Design review of a nanobody against the DnaA helix-turn-helix domain

The target was the helix-turn-helix domain of an alphaproteobacterial DnaA, the protein that initiates bacterial chromosome replication. The site was a largely helical surface with an adjoining loop near the C-terminus.

Target sequence: MSGYDIRKLALTPAQKILSEVADRHGLTVADLRGRSRGTTIVRARQEAMYRLRAELTLSCPTVAGVINRDHTTVSHGAHAHADRHGLPKTWRTREAR

Starting nanobody: QVQLVESGGGLVQAGGSLRLSCAASGFTISGSMSHWYRQAPGKEREWVAAIFSSYGTTHYADSVKGRFTISRDNAKNTVYLQMNSLKPEDTAVYYCNVHKFLRGGGSADYWGQGTQVTVSS

Modelled complex:
Amino acid sequence: MSGYDIRKLALTPAQKILSEVADRHGLTVADLRGRSRGTTIVRARQEAMYRLRAELTLSCPTVAGVINRDHTTVSHGAHAHADRHGLPKTWRTREAR
Amino acid sequence: QVQLVESGGGLVQAGGSLRLSCAASGFTISGSMSHWYRQAPGKEREWVAAIFSSYGTTHYADSVKGRFTISRDNAKNTVYLQMNSLKPEDTAVYYCNVHKFLRGGGSADYWGQGTQVTVSS
């Protein structure tokens, strides 16, 4: 599909979650996948990590590829978000890797 | 104005069933994460089940898997917990919780008042 407009491509469930989180934080998906380290952006990434782990039951390595991070950062980020908001950690700890 | 109201609790014999309801008013439960928690006397509150907003994925604590089913009816703005094969260990106050994501990265966390479930042997 040459000349693809990213807006015309069907989004995967993971891409939809990233877009939803970015929009709610006033960011882009590129911001979530990028290198910026501001508190707002870091918290948005961690929210995305939590939702990808919890809503789609994706492994930490799979989420790492989706959000351009290493899998230990994903594990920490999903836990941090859950702790900050009092949310359940619905994944198994031994599977987190 | 904003409320979660649980109902359906009561006294039931072991092996019985109850269906809890949690009706939301003043906000919509679509776009949220809905949960059931429970707290037995002298114990810390524990998570029981969750249903997530985007794909309706459900999760359960190991102690209730296969016996409890969480569900949601967005048109009625209501979350349910179907509890089957009840055991005395399920005796607790059951709380509905809805975590709603807000624009700007904030969130709102709503709790019901709780409904008592008592399972006699």
């Amino acid at each position: 599909m040459s000349g693809y407009d990213i807006r015309k491509l069907a989004l995967t469930p993971a891409q939809k979650i990233l877009s939803e989180v970015a929009d709610r934080h006033g960011l882009t998906v590129a911001d979530l996948r990028g290198r910026s380290r501001g508190t707002t952006i870091v918290r948005a990434r961690q929210e995305a990590m939590y939702r990808l782990r919890a809503e789609l039951t994706l492994s930490c390595p799979t989420v790492a590829g989706v959000i351009n991070r290493d899998h230990t950062t994903v594990s920490h980020g999903a836990h941090a978000h859950a702790d900050r908001h009092g949310l359940p950690k619905t994944w198994r700890t031994r599977e987190a890797r | 104005q904003v409320q979660l109201v649980e109902s359906g609790g009561g006294l039931v014999q072991a092996g019985g069933s109850l269906r809890l309801s949690c009706a939301a008013s003043g906000f919509t439960i679509s776009g949220s994460m809905s949960h059931w928690y429970r707290q037995a006397p002298g114990k810390e509150r524990e998570w029981v089940a969750a249903i997530f907003s985007s794909y309706g994925t459900t999760h359960y604590a190991d102690s209730v898997k296969g016996r409890f089913t969480i569900s949601r009816d967005n048109a009625k703005n209501t979350v349910y917990l179907q509890m089957n094969s009840l055991k005395p260990e399920d005796t607790a106050v059951y709380y509905c919780n809805v975590h709603k994501f807000l624009r700007g990265g904030g969130s709102a966390d709503y709790w019901g008042q709780g409904t008592q479930v008592t399972v006699s042997s």

Residues are numbered sequentially along each chain, with no antibody numbering scheme. In the starting model, the binder's CDR2 lay against target Ala54, Glu55 and Leu56, its CDR3 backbone hydrogen-bonded to target Arg24, and CDR1 and framework residues met the target loop around Pro88. All structures were predicted, and every binding outcome was computed from them, not measured. Each mutant was built on, and compared with, the best design so far, called the template.

The S54G mutant in CDR2 was predicted to bind less strongly than the template. The serine had hydrogen-bonded to target Arg51 and Glu55, whereas the glycine mutant could not be placed reliably on the target. Losing the hydroxyl, or making the loop more flexible, may have been responsible. Ser54 stayed.

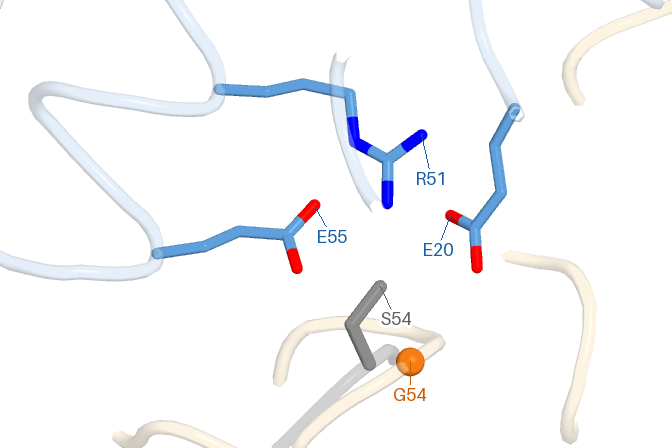
S54G near target Arg51 and Glu55, with the old side chain in gray, the new in orange and target residues in blue. In every panel, a dashed line is a polar contact in that particular model; the text counts only contacts that most of the models share.

The double mutant with F52Y in CDR2 and D109N in CDR3 showed improved predicted binding. Tyrosine kept the phenylalanine's contacts with target Ala54 and Glu55, reached Thr90 and hydrogen-bonded to Tyr50, while binder Met33 gained contact with Glu55. Asn109 only grazed target His85, where the aspartate had made no steady contact. The new hydroxyl was a plausible cause, but neither mutation was tested alone. Both entered the template.

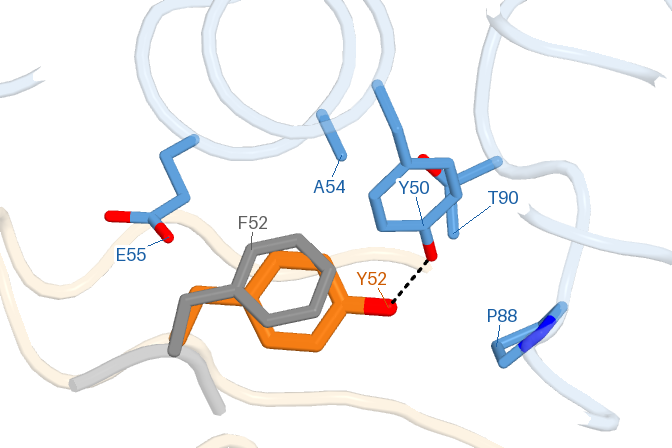
F52Y with target Tyr50, Ala54, Glu55 and Thr90.

Introduced into CDR1, the M33T mutation loosened modelled binding. Methionine had rested against target Tyr50 and Glu55, while threonine only brushed Glu55, probably being too short to fill the space. Met33 was retained.

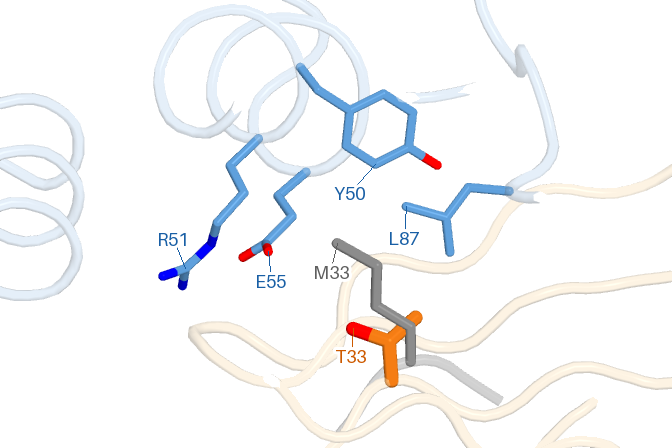
M33T with target Tyr50, Glu55 and Leu87.

T57L in CDR2 made the binder inferior to the template in predicted binding. The binder's threonine had lain against target Glu55 and hydrogen-bonded to its backbone. Leucine, which has no hydroxyl, contacted target Leu56 instead. That hydrophobic contact apparently did not repay the loss, and the threonine was kept.

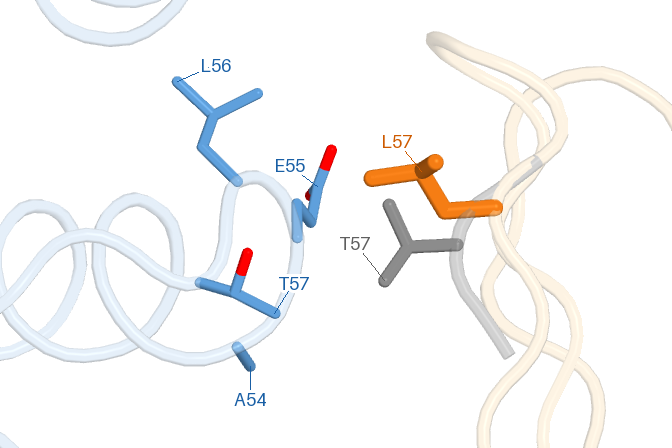
T57L with target Ala54, Glu55 and Leu56.

For the Y52H mutant, predicted affinity fell sharply. Tyrosine had bonded to target Tyr50 and touched Ala54, Glu55 and Thr90, but histidine yielded no dependable model of the complex. Since phenylalanine had also settled here, the position seemed to need a larger, less polar ring than histidine's. Tyr52 remained.

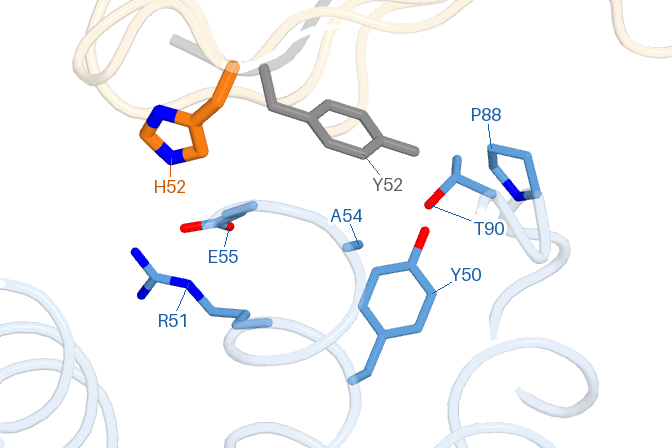
Y52H with target Tyr50, Ala54, Glu55 and Thr90.

The F101Y mutant in CDR3 appeared from its model to bind more strongly than the template. The ring still lay against target Arg24, Glu47 and Arg51, and now also touched His81 and hydrogen-bonded to it. The hydroxyl probably supplied a polar anchor without disturbing the ring's fit among those long charged side chains. This mutant became the template.

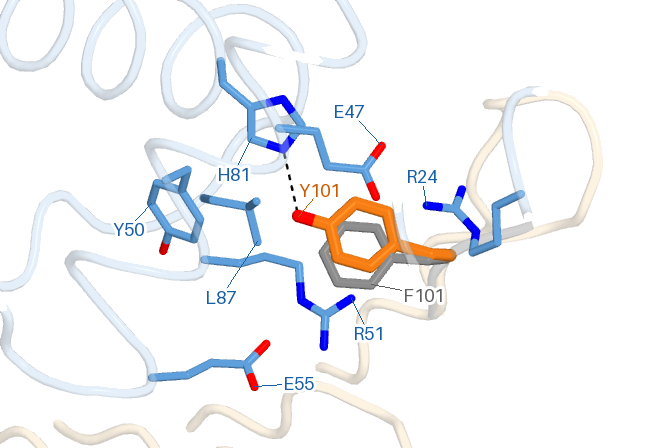
F101Y with target Arg24, Glu47, Arg51 and His81.

The H99F mutant, also in CDR3, showed better computed binding. Histidine had contacted only target Leu87, whereas phenylalanine spanned Leu87 and His85. Elsewhere, binder Gly105 gained a backbone hydrogen bond to target Arg24, and binder Arg103 lost a salt bridge to target Asp23. A nonpolar ring likely suited a patch formed by a leucine and an imidazole. The mutation was carried forward.

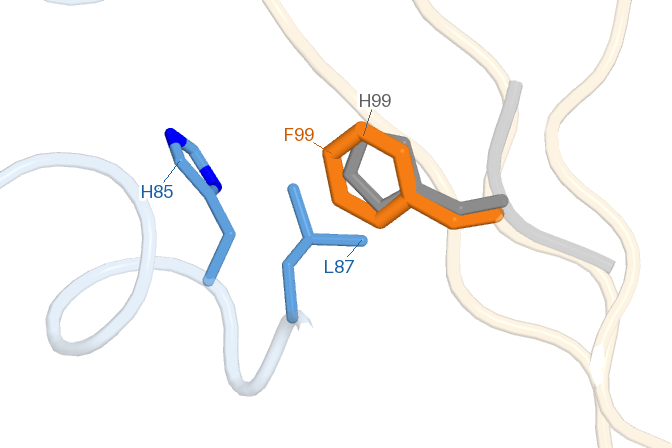
H99F with target His85 and Leu87.

Built into this template, the Y101W mutation greatly weakened predicted binding. Tryptophan touched the same target residues, Arg24, Glu47, Arg51 and His81, but lost the hydrogen bond to His81. Phenylalanine had lacked that bond too, so the size of the drop suggested that the bulky indole also fitted poorly. Tyr101 was kept.

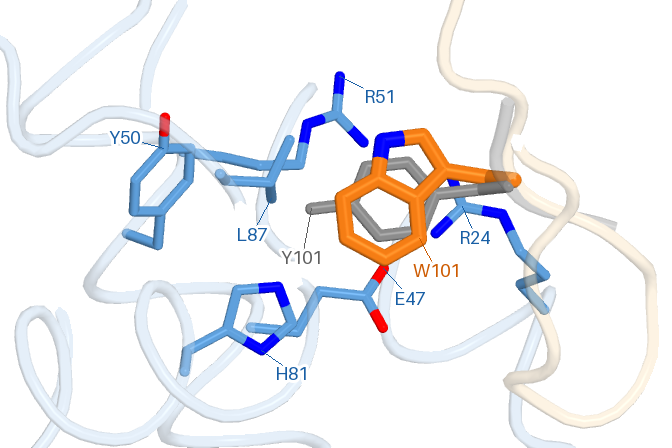
Y101W with target Arg24, Glu47, Arg51 and His81.

G104L in CDR3 left the binder on par with the template in modelled binding. Glycine had only skimmed target Arg24. The leucine's backbone bonded to that residue's backbone, but binder Gly105 lost a hydrogen bond to Arg24. The changes may have cancelled, and the leucine side chain found no partner. The template was unchanged.

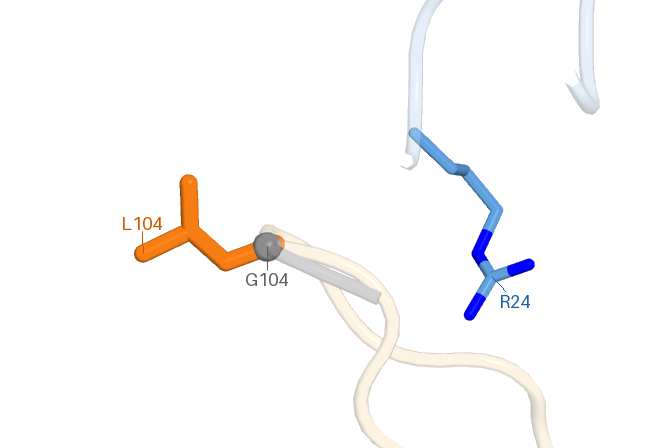
G104L beside target Arg24.

For the S107T mutant in CDR3, predicted affinity improved. Serine had scarcely reached target His85, while threonine sat against it. The added methyl group presumably filled a small gap beside the histidine that binder Phe99 also contacted. Thr107 joined the template.

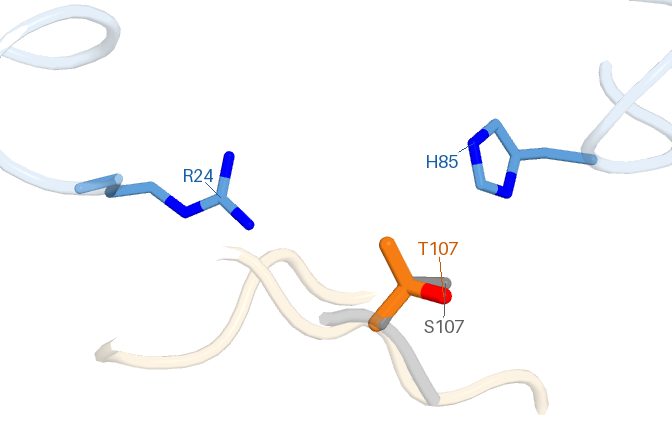
S107T with target Arg24 and His85.

The mutant combining F99Y and G106R in CDR3 was predicted to bind less strongly than the template. Tyr99 kept its contacts with target His85 and Leu87 and added a hydrogen bond to His85, and Arg106 kept the glycine's backbone bond to target Arg24. However, binder Thr107 came away from His85, and binder Tyr52 no longer rested on target Tyr50. The hydroxyl may have displaced Thr107, or the new positive charge may have sat badly near Arg24, but the pair could not be separated. Neither was adopted.

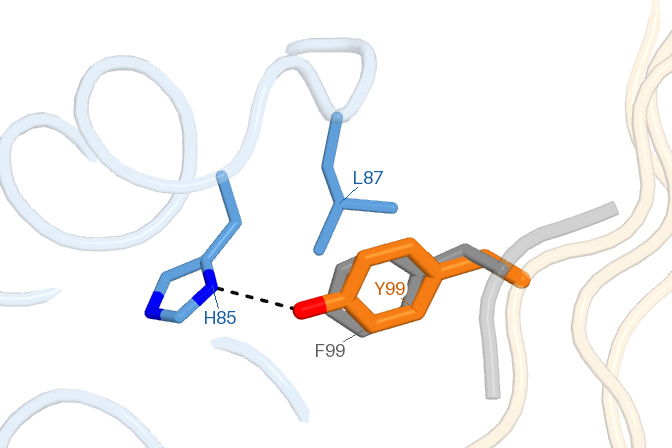
F99Y with target His85 and Leu87.

The F99L mutant showed reduced predicted binding. Leucine held target Leu87 but lost His85. CDR3 also rearranged its contacts: binder Gly105 and Gly106 lost their bonds to target Arg24, Gly104 bonded to its backbone instead, and Arg103 gained a salt bridge and a hydrogen bond to target Asp23. Hydrophobicity alone seemed insufficient without the reach of the ring. Phe99 stayed.

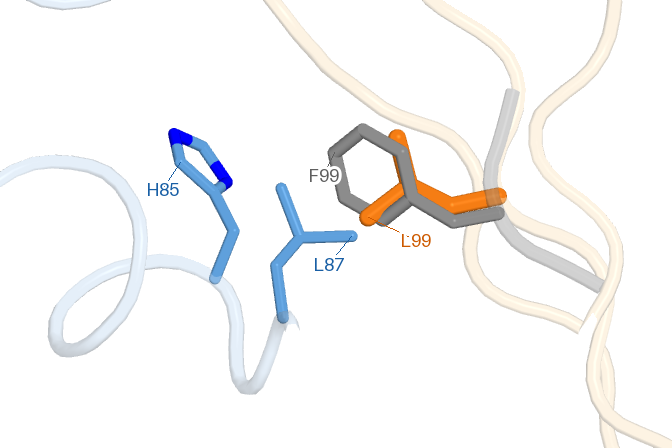
F99L with target His85 and Leu87.

Together, the CDR3 mutations F99I and L102G loosened modelled binding severely. Like leucine, isoleucine reached target Leu87 but not His85, and Gly102 lost the backbone bond that Leu102 had made to target Arg24. Binder Met33 left target Tyr50 and Glu55, and the bond to the Arg24 backbone shifted from Gly105 to Gly104. New hydrogen bonds from binder Ser54 to Glu55 and Thr107 to His85 evidently did not compensate. Either mutation could have contributed, and both were discarded.

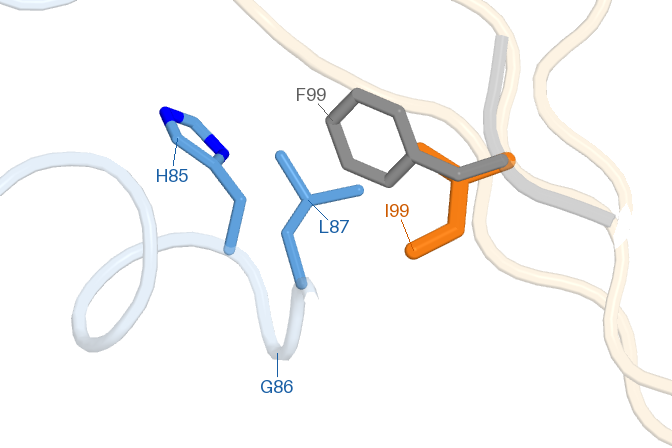
F99I with target His85, Gly86 and Leu87.

G106D made the binder about equal to the template in predicted binding. Aspartate kept the backbone bond to target Arg24 but formed no salt bridge, despite its opposite charge. Binder Ser54 gained a hydrogen bond to target Glu55, while binder Tyr52 stopped resting on target Tyr50. The mutation was not kept.

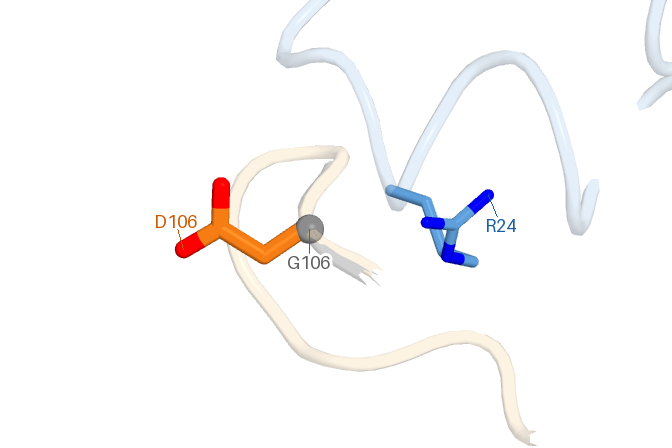
G106D beside target Arg24.

For the G106A mutant, computed affinity held steady. The backbone bond to target Arg24 persisted, binder Gly104 added one to the Arg24 backbone, and binder Tyr52 again eased off target Tyr50. Position 106 seemed to act through its main chain, and glycine was retained.

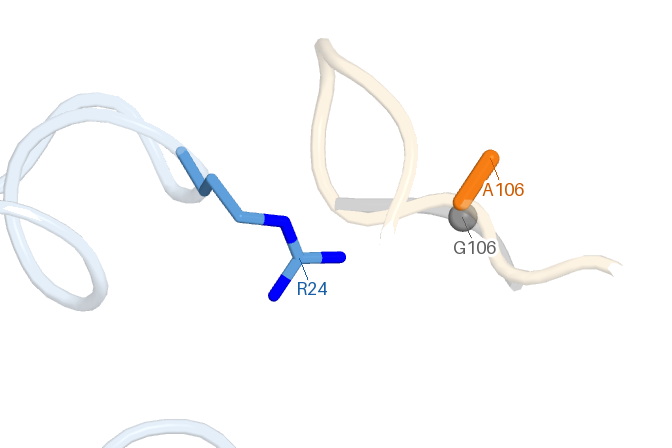
G106A beside target Arg24.

The M33F mutant was predicted to bind about as strongly as the template. Phenylalanine covered target Tyr50 and Glu55, although it missed Leu87, which methionine touched in this template. Set beside the threonine result, this suggested that a large nonpolar side chain mattered more than its exact shape. Met33 remained.

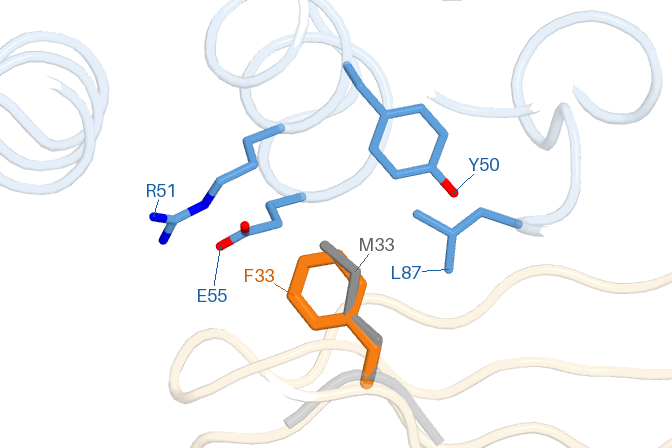
M33F with target Tyr50, Glu55 and Leu87.

The G106S mutant showed essentially unchanged predicted binding. Serine preserved the backbone bond to target Arg24, and its hydroxyl added no contact. Binder Gly104 gained a bond to the Arg24 backbone, while Thr107 lost its hold on target His85, perhaps an even trade. The template was left as it stood.

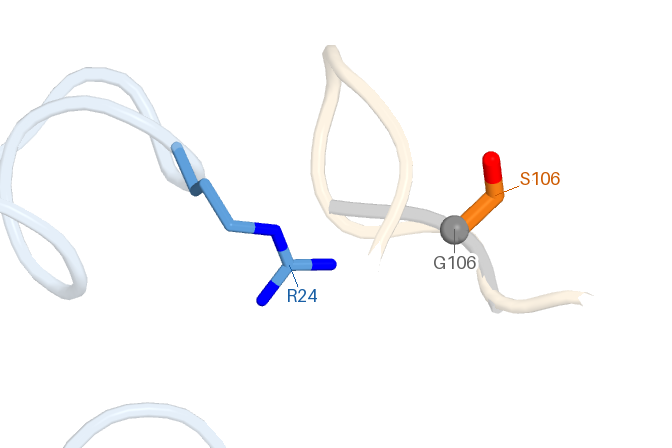
G106S beside target Arg24.

The best design overall carried F52Y, H99F, F101Y, S107T and D109N. It was predicted to bind far better than the starting nanobody, with a confidently modelled interface.

Final nanobody: QVQLVESGGGLVQAGGSLRLSCAASGFTISGSMSHWYRQAPGKEREWVAAIYSSYGTTHYADSVKGRFTISRDNAKNTVYLQMNSLKPEDTAVYYCNVFKYLRGGGTANYWGQGTQVTVSS

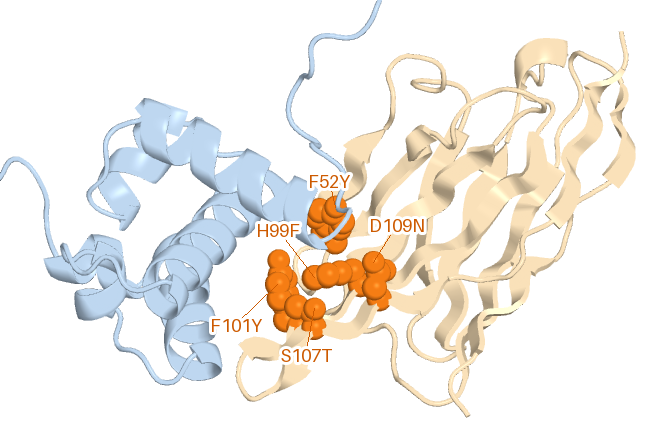
The final complex, with the target in pale blue, the binder in pale orange and side chains that differ from the start as orange spheres.

For this target, the predictions favored well-fitted aromatic rings at three binder positions: tyrosine at 52 against target Tyr50, Ala54, Glu55 and Thr90, phenylalanine at 99 across His85 and Leu87, and tyrosine at 101 among Arg24, Glu47 and Arg51, bonded to His81. In support, they favored methionine or phenylalanine at binder position 33, serine at 54, threonine at 57 for the target Glu55 backbone, and threonine at 107 against target His85. Binder His35, Tyr37 and Trp47 met the target's C-terminal loop, and Tyr55 touched target Pro13 and Leu56, but these were never varied.

Target Arg24 was also held by the CDR3 backbone, where leucine at 104 and alanine, serine or aspartate at 106 were tolerated without predicted gain. The predictions argued against a short side chain at 33, histidine at 52, loss of the hydroxyl at 54 or 57, an aliphatic residue at 99 and tryptophan at 101. They also disfavored F99Y with G106R and F99I with L102G, though only as pairs. Extra hydrogen bonds or salt bridges did not rescue predicted binding when the close fit around target His85 and Tyr50 was disturbed.